# Fitting a minibinder to a bacterial antidote protein

The surface this binder covers is mostly helical, mixing small alanines with leucines, tyrosines and charged side chains. It belongs to a bacterial addiction module antidote protein, and the binder is a 68-residue miniprotein. All structures and outcomes here are computed predictions about the interface, untested by experiment.

Target sequence: MSKKPKAAVSHYDCEVAELRADRELAVEYLKAAMESLDNPDDRAAGLLALRTVADAHGGLGAVAAEAGISRESLYRTLSANGNPTLKTLLAVLKAVGMKLSVEPEHHAAA

Starting binder: SEKELLEEGMAFAAGIYSMFLLSKHFLKKDVRETGEDTPEKREKIAIYKQKMKEYGELFFELEDLYNQ

Computed backbone of the complex, before any changes:
């Protein structure tokens, strides 16, 4: 066995592995991503977070197949200027074992 | 290759962005659950949001170069 790990692992690869190994963390990450999508100032960043979840759970290819689009199309639709379809969002949620629901806004009145 | 280096940079930026996204999310969740909305926690949330923006922007800049 070498005295060093195999090829260097990026911060991204470590994050993906952690999300894959810990479903409760992946659920919280997905909630944070959806919250970012709801805020216009953070929407592009939210799309990046959705891509990260899709990569961690199922992989971009499998999520793309579920959404009925190519992997390349999924990558582009989950980019800064992307506008994912409802089908794409549902495919990402399904990959984590989640479904879409709604809740009231958390303003002072709510 | 250049594309591989750009992909590596995008991955690093995305990783750091994700740490701040989660930090902001969990701190906001803590405030909601405990009811303790302190100036210190508000300041941390603002810092995390700014860092998310900085590293998200870096990611997008690298992505633009990658797609050229």
């Amino acid at each position: 066995m070498s005295k060093k790990p195999k090829a260097a692992v990026s911060h991204y690869d470590c994050e993906v592995a952690e999300l894959r190994a810990d479903r409760e963390l992946a659920v919280e990450y997905l909630k944070a991503a959806m919250e970012s999508l709801d805020n216009p100032d953070d929407r592009a960043a939210g799309l990046l977070a959705l891509r990260t979840v899709a990569d961690a759970h199922g992989g971009l290819g499998a999520v793309a197949a579920e959404a009925g689009i190519s992997r390349e199309s999924l990558y582009r639709t989950l980019s800064a200027n992307g506008n994912p379809t409802l089908k794409t969002l549902l495919a990402v949620l399904k990959a984590v074992g989640m479904k879409l629901s709604v809740e009231p806004e958390h303003h002072a009145a709510a | 290759s250049e594309k591989e280096l750009l992909e590596e940079g995008m991955a690093f930026a995305a990783g750091i962005y994700s740490m701040f996204l989660l930090s902001k999310h969990f701190l906001k969740k803590d405030v909601r659950e405990t009811g303790e909305d302190t100036p210190e926690k508000r300041e941390k949330i603002a810092i995390y949001k700014q860092k998310m923006k900085e590293y998200g922007e870096l990611f997008f800049e690298l992505e633009d170069l990658y797609n050229q």

Every mutation is in the binder, and each mutant is built on and compared with the best design so far.

## 1. Positions 17 and 32

What do tyrosine 17 to methionine and arginine 32 to proline do together?

They are expected to enhance affinity greatly, and both carry forward. The starting binder cannot be placed reliably, whereas Met17, on helix 1, now rests against target Ala45, Leu48 and Ala49. Pro32, in a loop, makes no lasting contact. Flexible methionine plausibly suits this nonpolar patch, though this mutant cannot separate the two mutations.

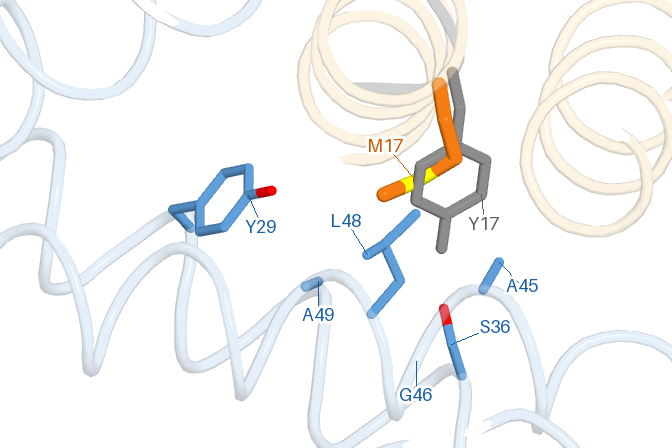
Tyrosine 17 (gray) to methionine (orange), with target residues including Ala45, Leu48 and Ala49 in blue. Only one of the repeated predictions is pictured each time, with dashes for its possible hydrogen bonds; the discussion ignores those that don't recur across predictions.

## 2. Position 28

How does lysine 28 to valine, on helix 1, fare?

It is expected to reduce affinity and is dropped. Lysine grazes target Glu35, valine loses that contact, and binder Ile16 leaves target His11. Losing a positive charge near the glutamate may matter.

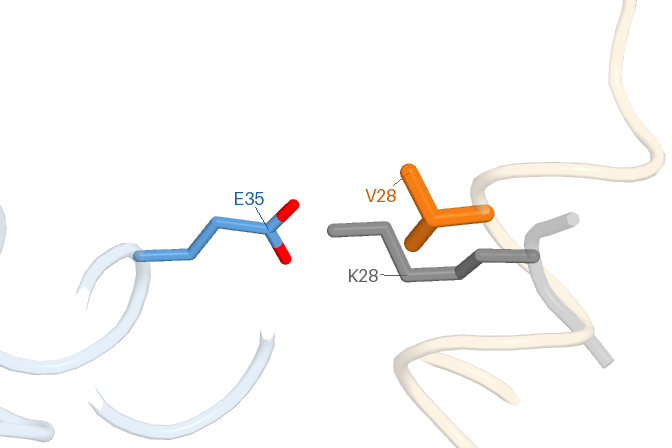
Lysine 28 to valine, beside target Glu35.

## 3. Positions 25 and 26

What follows from histidine 25 to tyrosine with phenylalanine 26 to arginine?

Reduced affinity is expected, so neither stays. On helix 1, Tyr25 reaches target Lys31 and Glu35 but lacks histidine's hydrogen bond to target Glu28. Arg26 forms a salt bridge with that glutamate while giving up target Leu25. The binder shifts, and the new contacts apparently fail to repay the old.

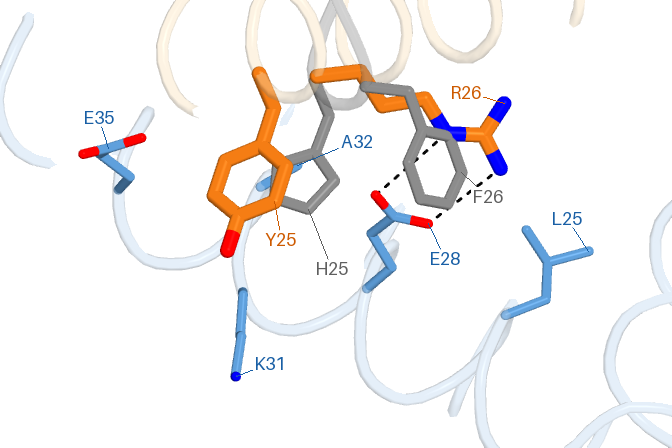
Histidine 25 to tyrosine and phenylalanine 26 to arginine, near target Leu25, Glu28 and Ala32.

## 4. Positions 49 and 52

On helix 2, what about lysine 49 to arginine plus methionine 52 to serine?

This pair is expected to reduce affinity and is set aside. Arginine keeps the salt bridge to target Asp42 and also meets target Asp41. Methionine lies against target Asp42 and Ala45, but short serine only brushes the alanine. Lost packing is one possible cause.

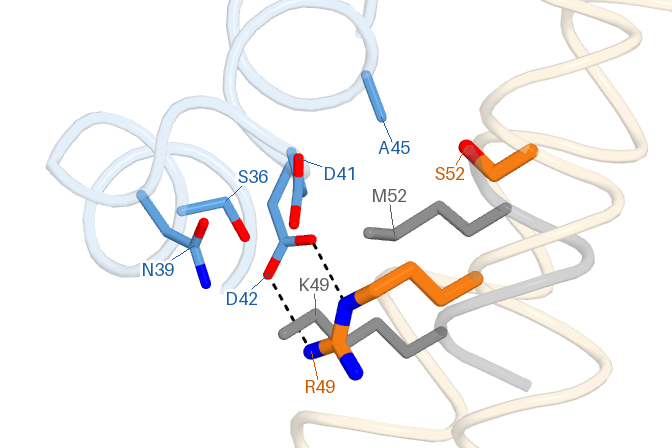
Lysine 49 to arginine and methionine 52 to serine, near target Asp41, Asp42 and Ala45.

## 5. Positions 16 and 19

What comes of isoleucine 16 to serine with methionine 19 to aspartate?

The mutant is expected to enhance affinity and becomes the best design so far. On helix 1, Ser16 retains little of isoleucine's contact with target His11. Asp19, replacing a methionine with no regular partner, hydrogen-bonds to that histidine. The bond may outweigh repulsion from nearby target Glu15, but neither mutation is tested alone.

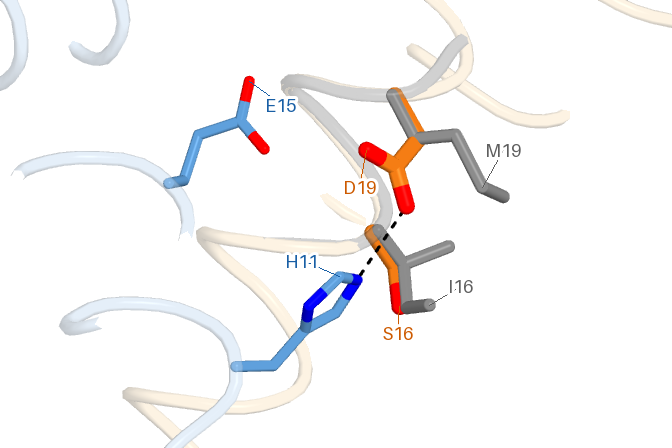
Isoleucine 16 to serine and methionine 19 to aspartate, with target His11 and Glu15.

## 6. Positions 8 and 26

How do glutamate 8 to aspartate and phenylalanine 26 to arginine compare?

Together they are expected to reduce affinity, and both are discarded. Position 8 stays clear of the target. Arg26 again trades target Leu25 for a salt bridge to target Glu28, while binder His25 moves its hydrogen bond from that glutamate to target Glu35. Both Arg26 mutants suggest that a nonpolar ring fits better here.

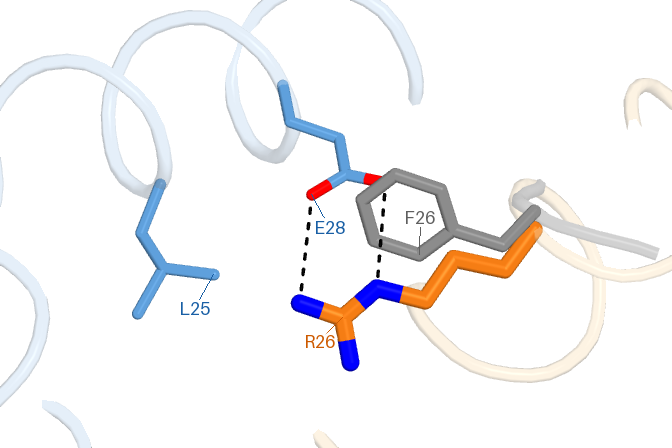
Phenylalanine 26 to arginine, beside target Leu25 and Glu28.

## 7. Positions 19 and 21

What happens with aspartate 19 to tyrosine and leucine 21 to glutamate?

They are expected to reduce affinity sharply and are not kept. No reliable binding arrangement emerges. Previously, Asp19 bonds to target His11 and Leu21 sits against target Tyr29 and Ala32. Burying a charge in leucine's place is probably costly, although the tyrosine may contribute.

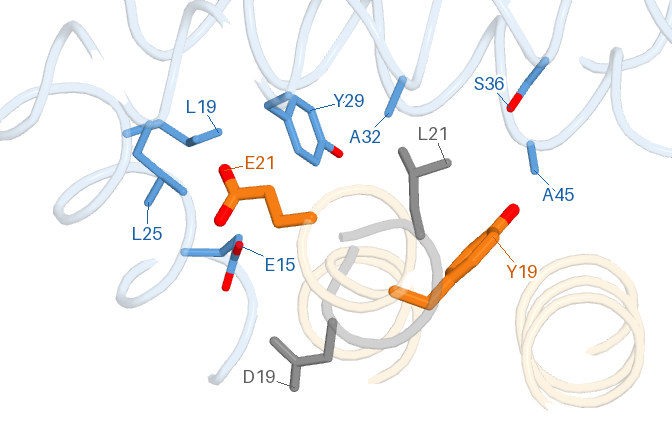
Aspartate 19 to tyrosine and leucine 21 to glutamate, laid onto the earlier pose near target Glu15, Tyr29 and Ala32.

## 8. Position 22

Does leucine 22 to valine, on helix 1, make a difference?

It is expected to reduce affinity greatly, so leucine stays. Leucine spans target Leu25 and Tyr29, while valine meets only the tyrosine. Both side chains are hydrophobic, so reach appears to matter.

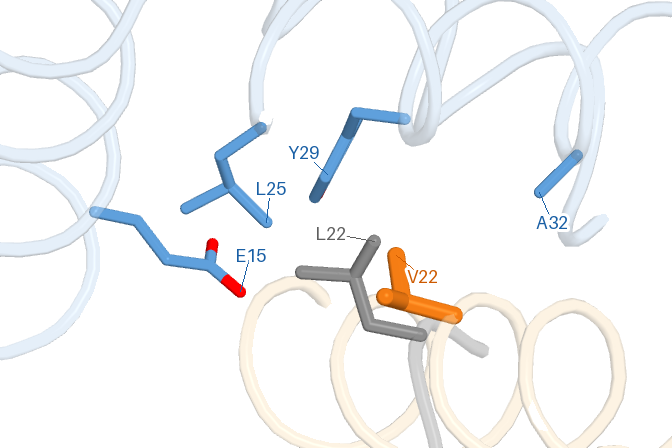
Leucine 22 to valine, near target Leu25 and Tyr29.

## 9. Positions 4 and 18

What is the effect of glutamate 4 to valine with serine 18 to glutamate?

A large reduction in affinity is expected, and neither is retained. Position 4 lies outside the interface. Ser18 fits against target Glu15 and Tyr29, hydrogen-bonding to the latter. Glu18 finds no stable partner, and the binder shifts, losing its contacts with target Tyr12. Glutamate is probably too long and wrongly charged for this spot.

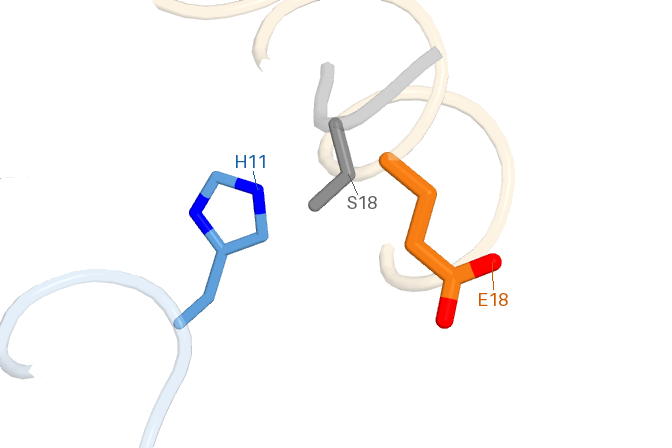
Serine 18 to glutamate, with target His11 and the old binder laid onto the new pose.

## 10. Positions 14 and 19

Where do alanine 14 to valine and aspartate 19 to alanine lead?

They are expected to reduce affinity substantially and are dropped. Ala14, on helix 1, nestles against target Tyr12, which valine only skims, and binder Ala11 loses its backbone hydrogen bond to that tyrosine. Ala19 cannot bond to target His11. Crowding, the missing aspartate or both could be responsible.

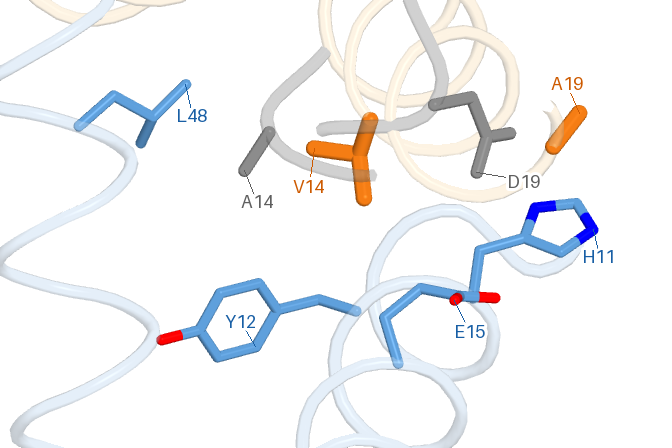
Alanine 14 to valine and aspartate 19 to alanine, near target His11, Tyr12 and Glu15.

## 11. Positions 21 and 25

How about leucine 21 to isoleucine with histidine 25 to valine?

Affinity is expected to be much reduced, so both are rejected. The mutant has no dependable placement from which to read contacts. Valine cannot supply histidine's hydrogen bond to target Glu28, and two side chains branched near the backbone may fit poorly around target Ala32.

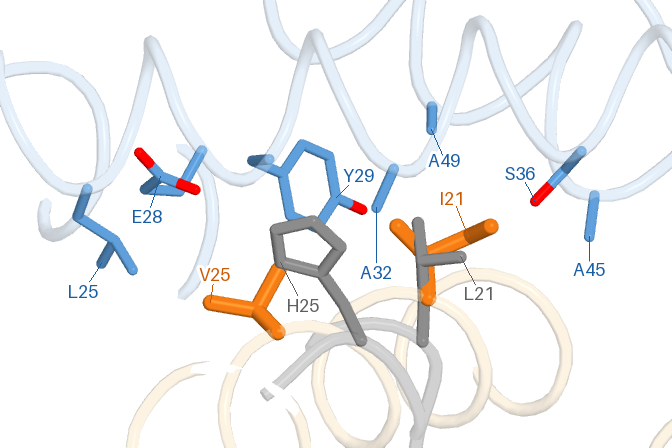
Leucine 21 to isoleucine and histidine 25 to valine, near target Glu28, Tyr29 and Ala32.

## 12. Positions 18 and 63

What results from serine 18 to threonine plus glutamate 63 to glutamine?

The pair is expected to reduce affinity greatly and is left behind. Thr18 hydrogen-bonds to target Glu15 and Tyr29 and meets target Leu48 and Ala49, but the binder shifts off target Tyr12. On helix 2, Gln63 loses glutamate's salt bridge to target Arg51 and hydrogen bond to target Tyr75. Either added bulk or lost charge could explain this.

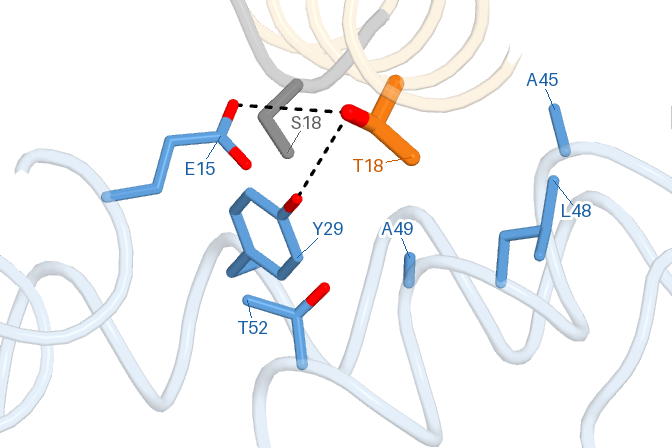
Serine 18 to threonine, among target Glu15, Tyr29, Leu48 and Ala49.

## 13. Position 56

Does glycine 56 to alanine, on helix 2, change anything?

It is expected to enhance affinity and carries forward. Glycine only grazes target Leu48, whereas alanine settles against target Ala45. The added methyl group probably fills a small gap and may also steady the helix.

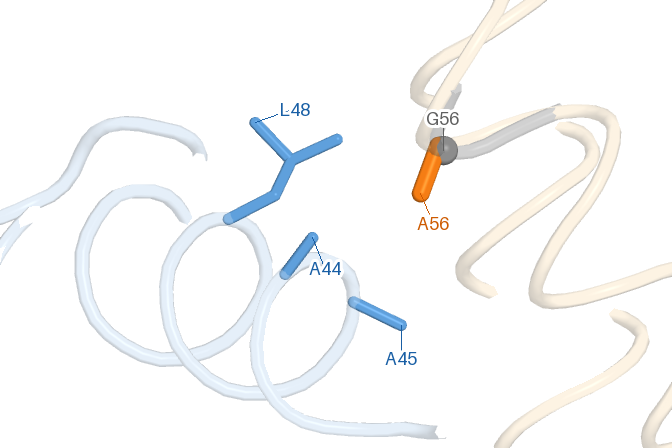
Glycine 56 to alanine, facing target Ala44, Ala45 and Leu48.

## 14. Position 52

What does methionine 52 to lysine do?

Affinity is expected to stay about the same, so methionine remains. Lysine preserves the packing against target Asp42 and Ala45, adding a hydrogen bond to target Ser36 and a salt bridge to the aspartate. Binder Lys49 loses its own bridge there, which may cancel the gain.

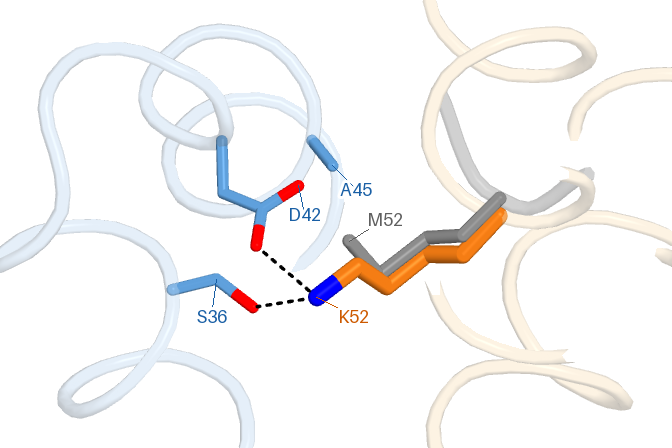
Methionine 52 to lysine, with target Ser36, Asp42 and Ala45.

## 15. Positions 11 and 24

How does helix 1 take alanine 11 to glutamate and lysine 24 to histidine?

Little change in affinity is expected, and neither is adopted. Glu11 keeps the backbone hydrogen bond to target Tyr12 and adds packing there and at target Ser10, but approaches the like-charged target Asp13. These effects may balance. His24 gives up only faint contacts with target Glu35 and Ser36.

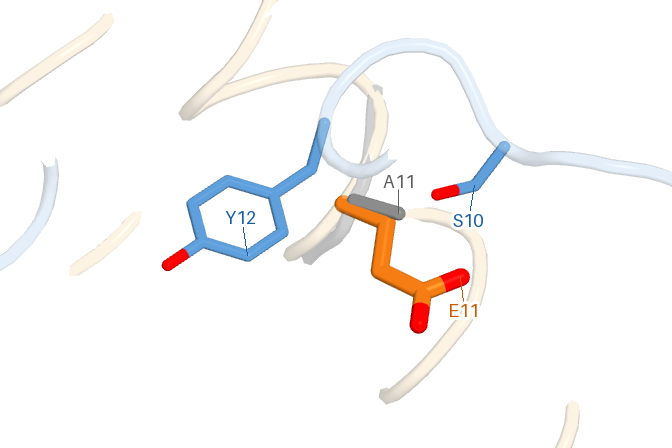
Alanine 11 to glutamate, beside target Ser10 and Tyr12.

## 16. Position 17

What happens with methionine 17 to tyrosine alone?

It is expected to reduce affinity sharply, so methionine stays. Tyrosine touches the same target Ala45, Leu48 and Ala49, even bonding to the backbone of Ala45. However, binder Lys49 and Met52 lose packing against the target, suggesting that the ring holds helix 2 away. This supports crediting Met17 in the first mutant.

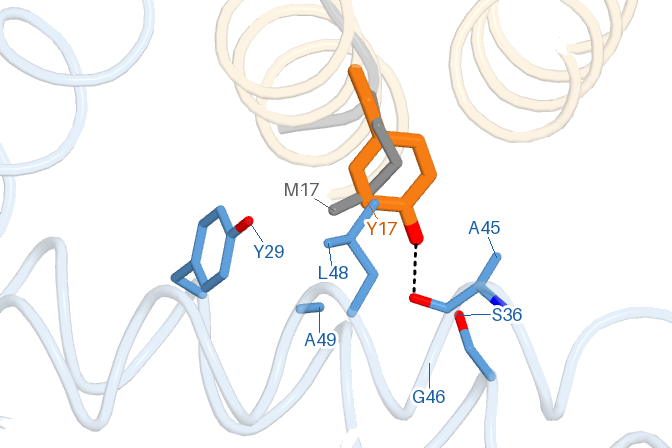
Methionine 17 to tyrosine, against target Ala45, Leu48 and Ala49.

## 17. Positions 25 and 49

What do histidine 25 to methionine and lysine 49 to leucine bring?

They are expected to reduce affinity greatly, and neither is kept. Met25 still packs but cannot replace the hydrogen bond to target Glu28, which also loses contact with binder Phe26 and Lys29. Leu49 forfeits the salt bridge to target Asp42. Both acidic sites seem to prefer polar partners, though their shares are unresolved.

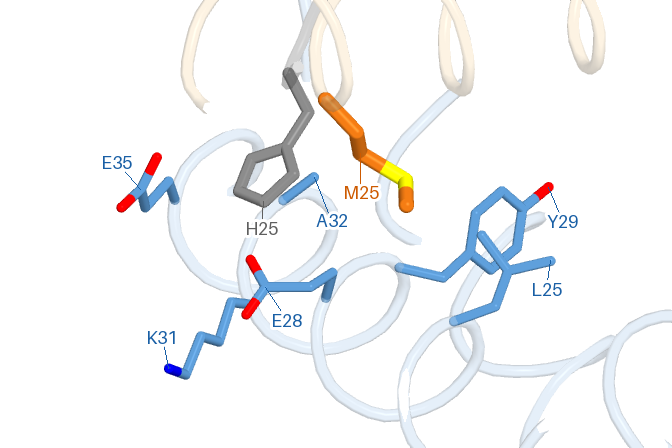
Histidine 25 to methionine, near target Glu28, Tyr29 and Ala32.

## What this target wants

The best design overall combines tyrosine 17 to methionine, arginine 32 to proline, isoleucine 16 to serine, methionine 19 to aspartate and glycine 56 to alanine. Together they are expected to enhance affinity greatly over the start.

Final binder: SEKELLEEGMAFAAGSMSDFLLSKHFLKKDVPETGEDTPEKREKIAIYKQKMKEYAELFFELEDLYNQ

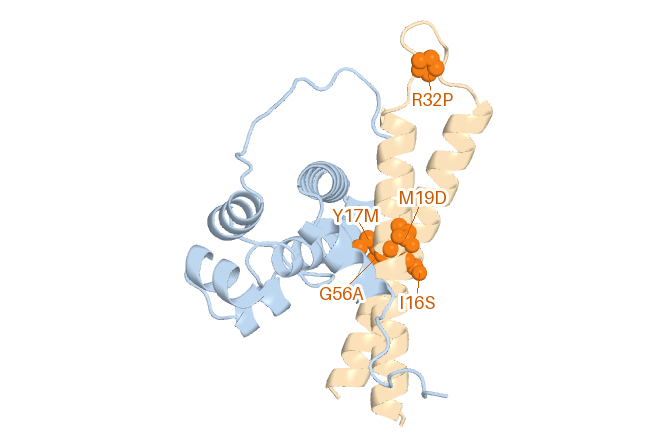
The final complex, with the target pale blue, the binder pale orange and side chains that differ from the start as orange spheres.

The predictions favor a closely fitted nonpolar core: binder Met17 against target Ala45, Leu48 and Ala49, and binder Leu21, Leu22 and Phe26 across target Leu25, Tyr29 and Ala32. Small residues suit the tight spots, namely binder Ala14, Ser18 and Ala56. Binder position 52 accepts long methionine or lysine, while binder Phe59 and Phe60, never varied, cover target Leu48.

Around that core, they favor polar partners: binder Asp19 for target His11, binder His25 for target Glu28, binder Lys49 for target Asp42, and binder Glu63 for target Arg51.

Single mutations argue against tyrosine at binder position 17, valine at 22 or 28, and glycine at 56. Paired mutations, less conclusively, warn against enlarging positions 14 or 18, charging 21 or 26, shortening 52, or removing those polar partners.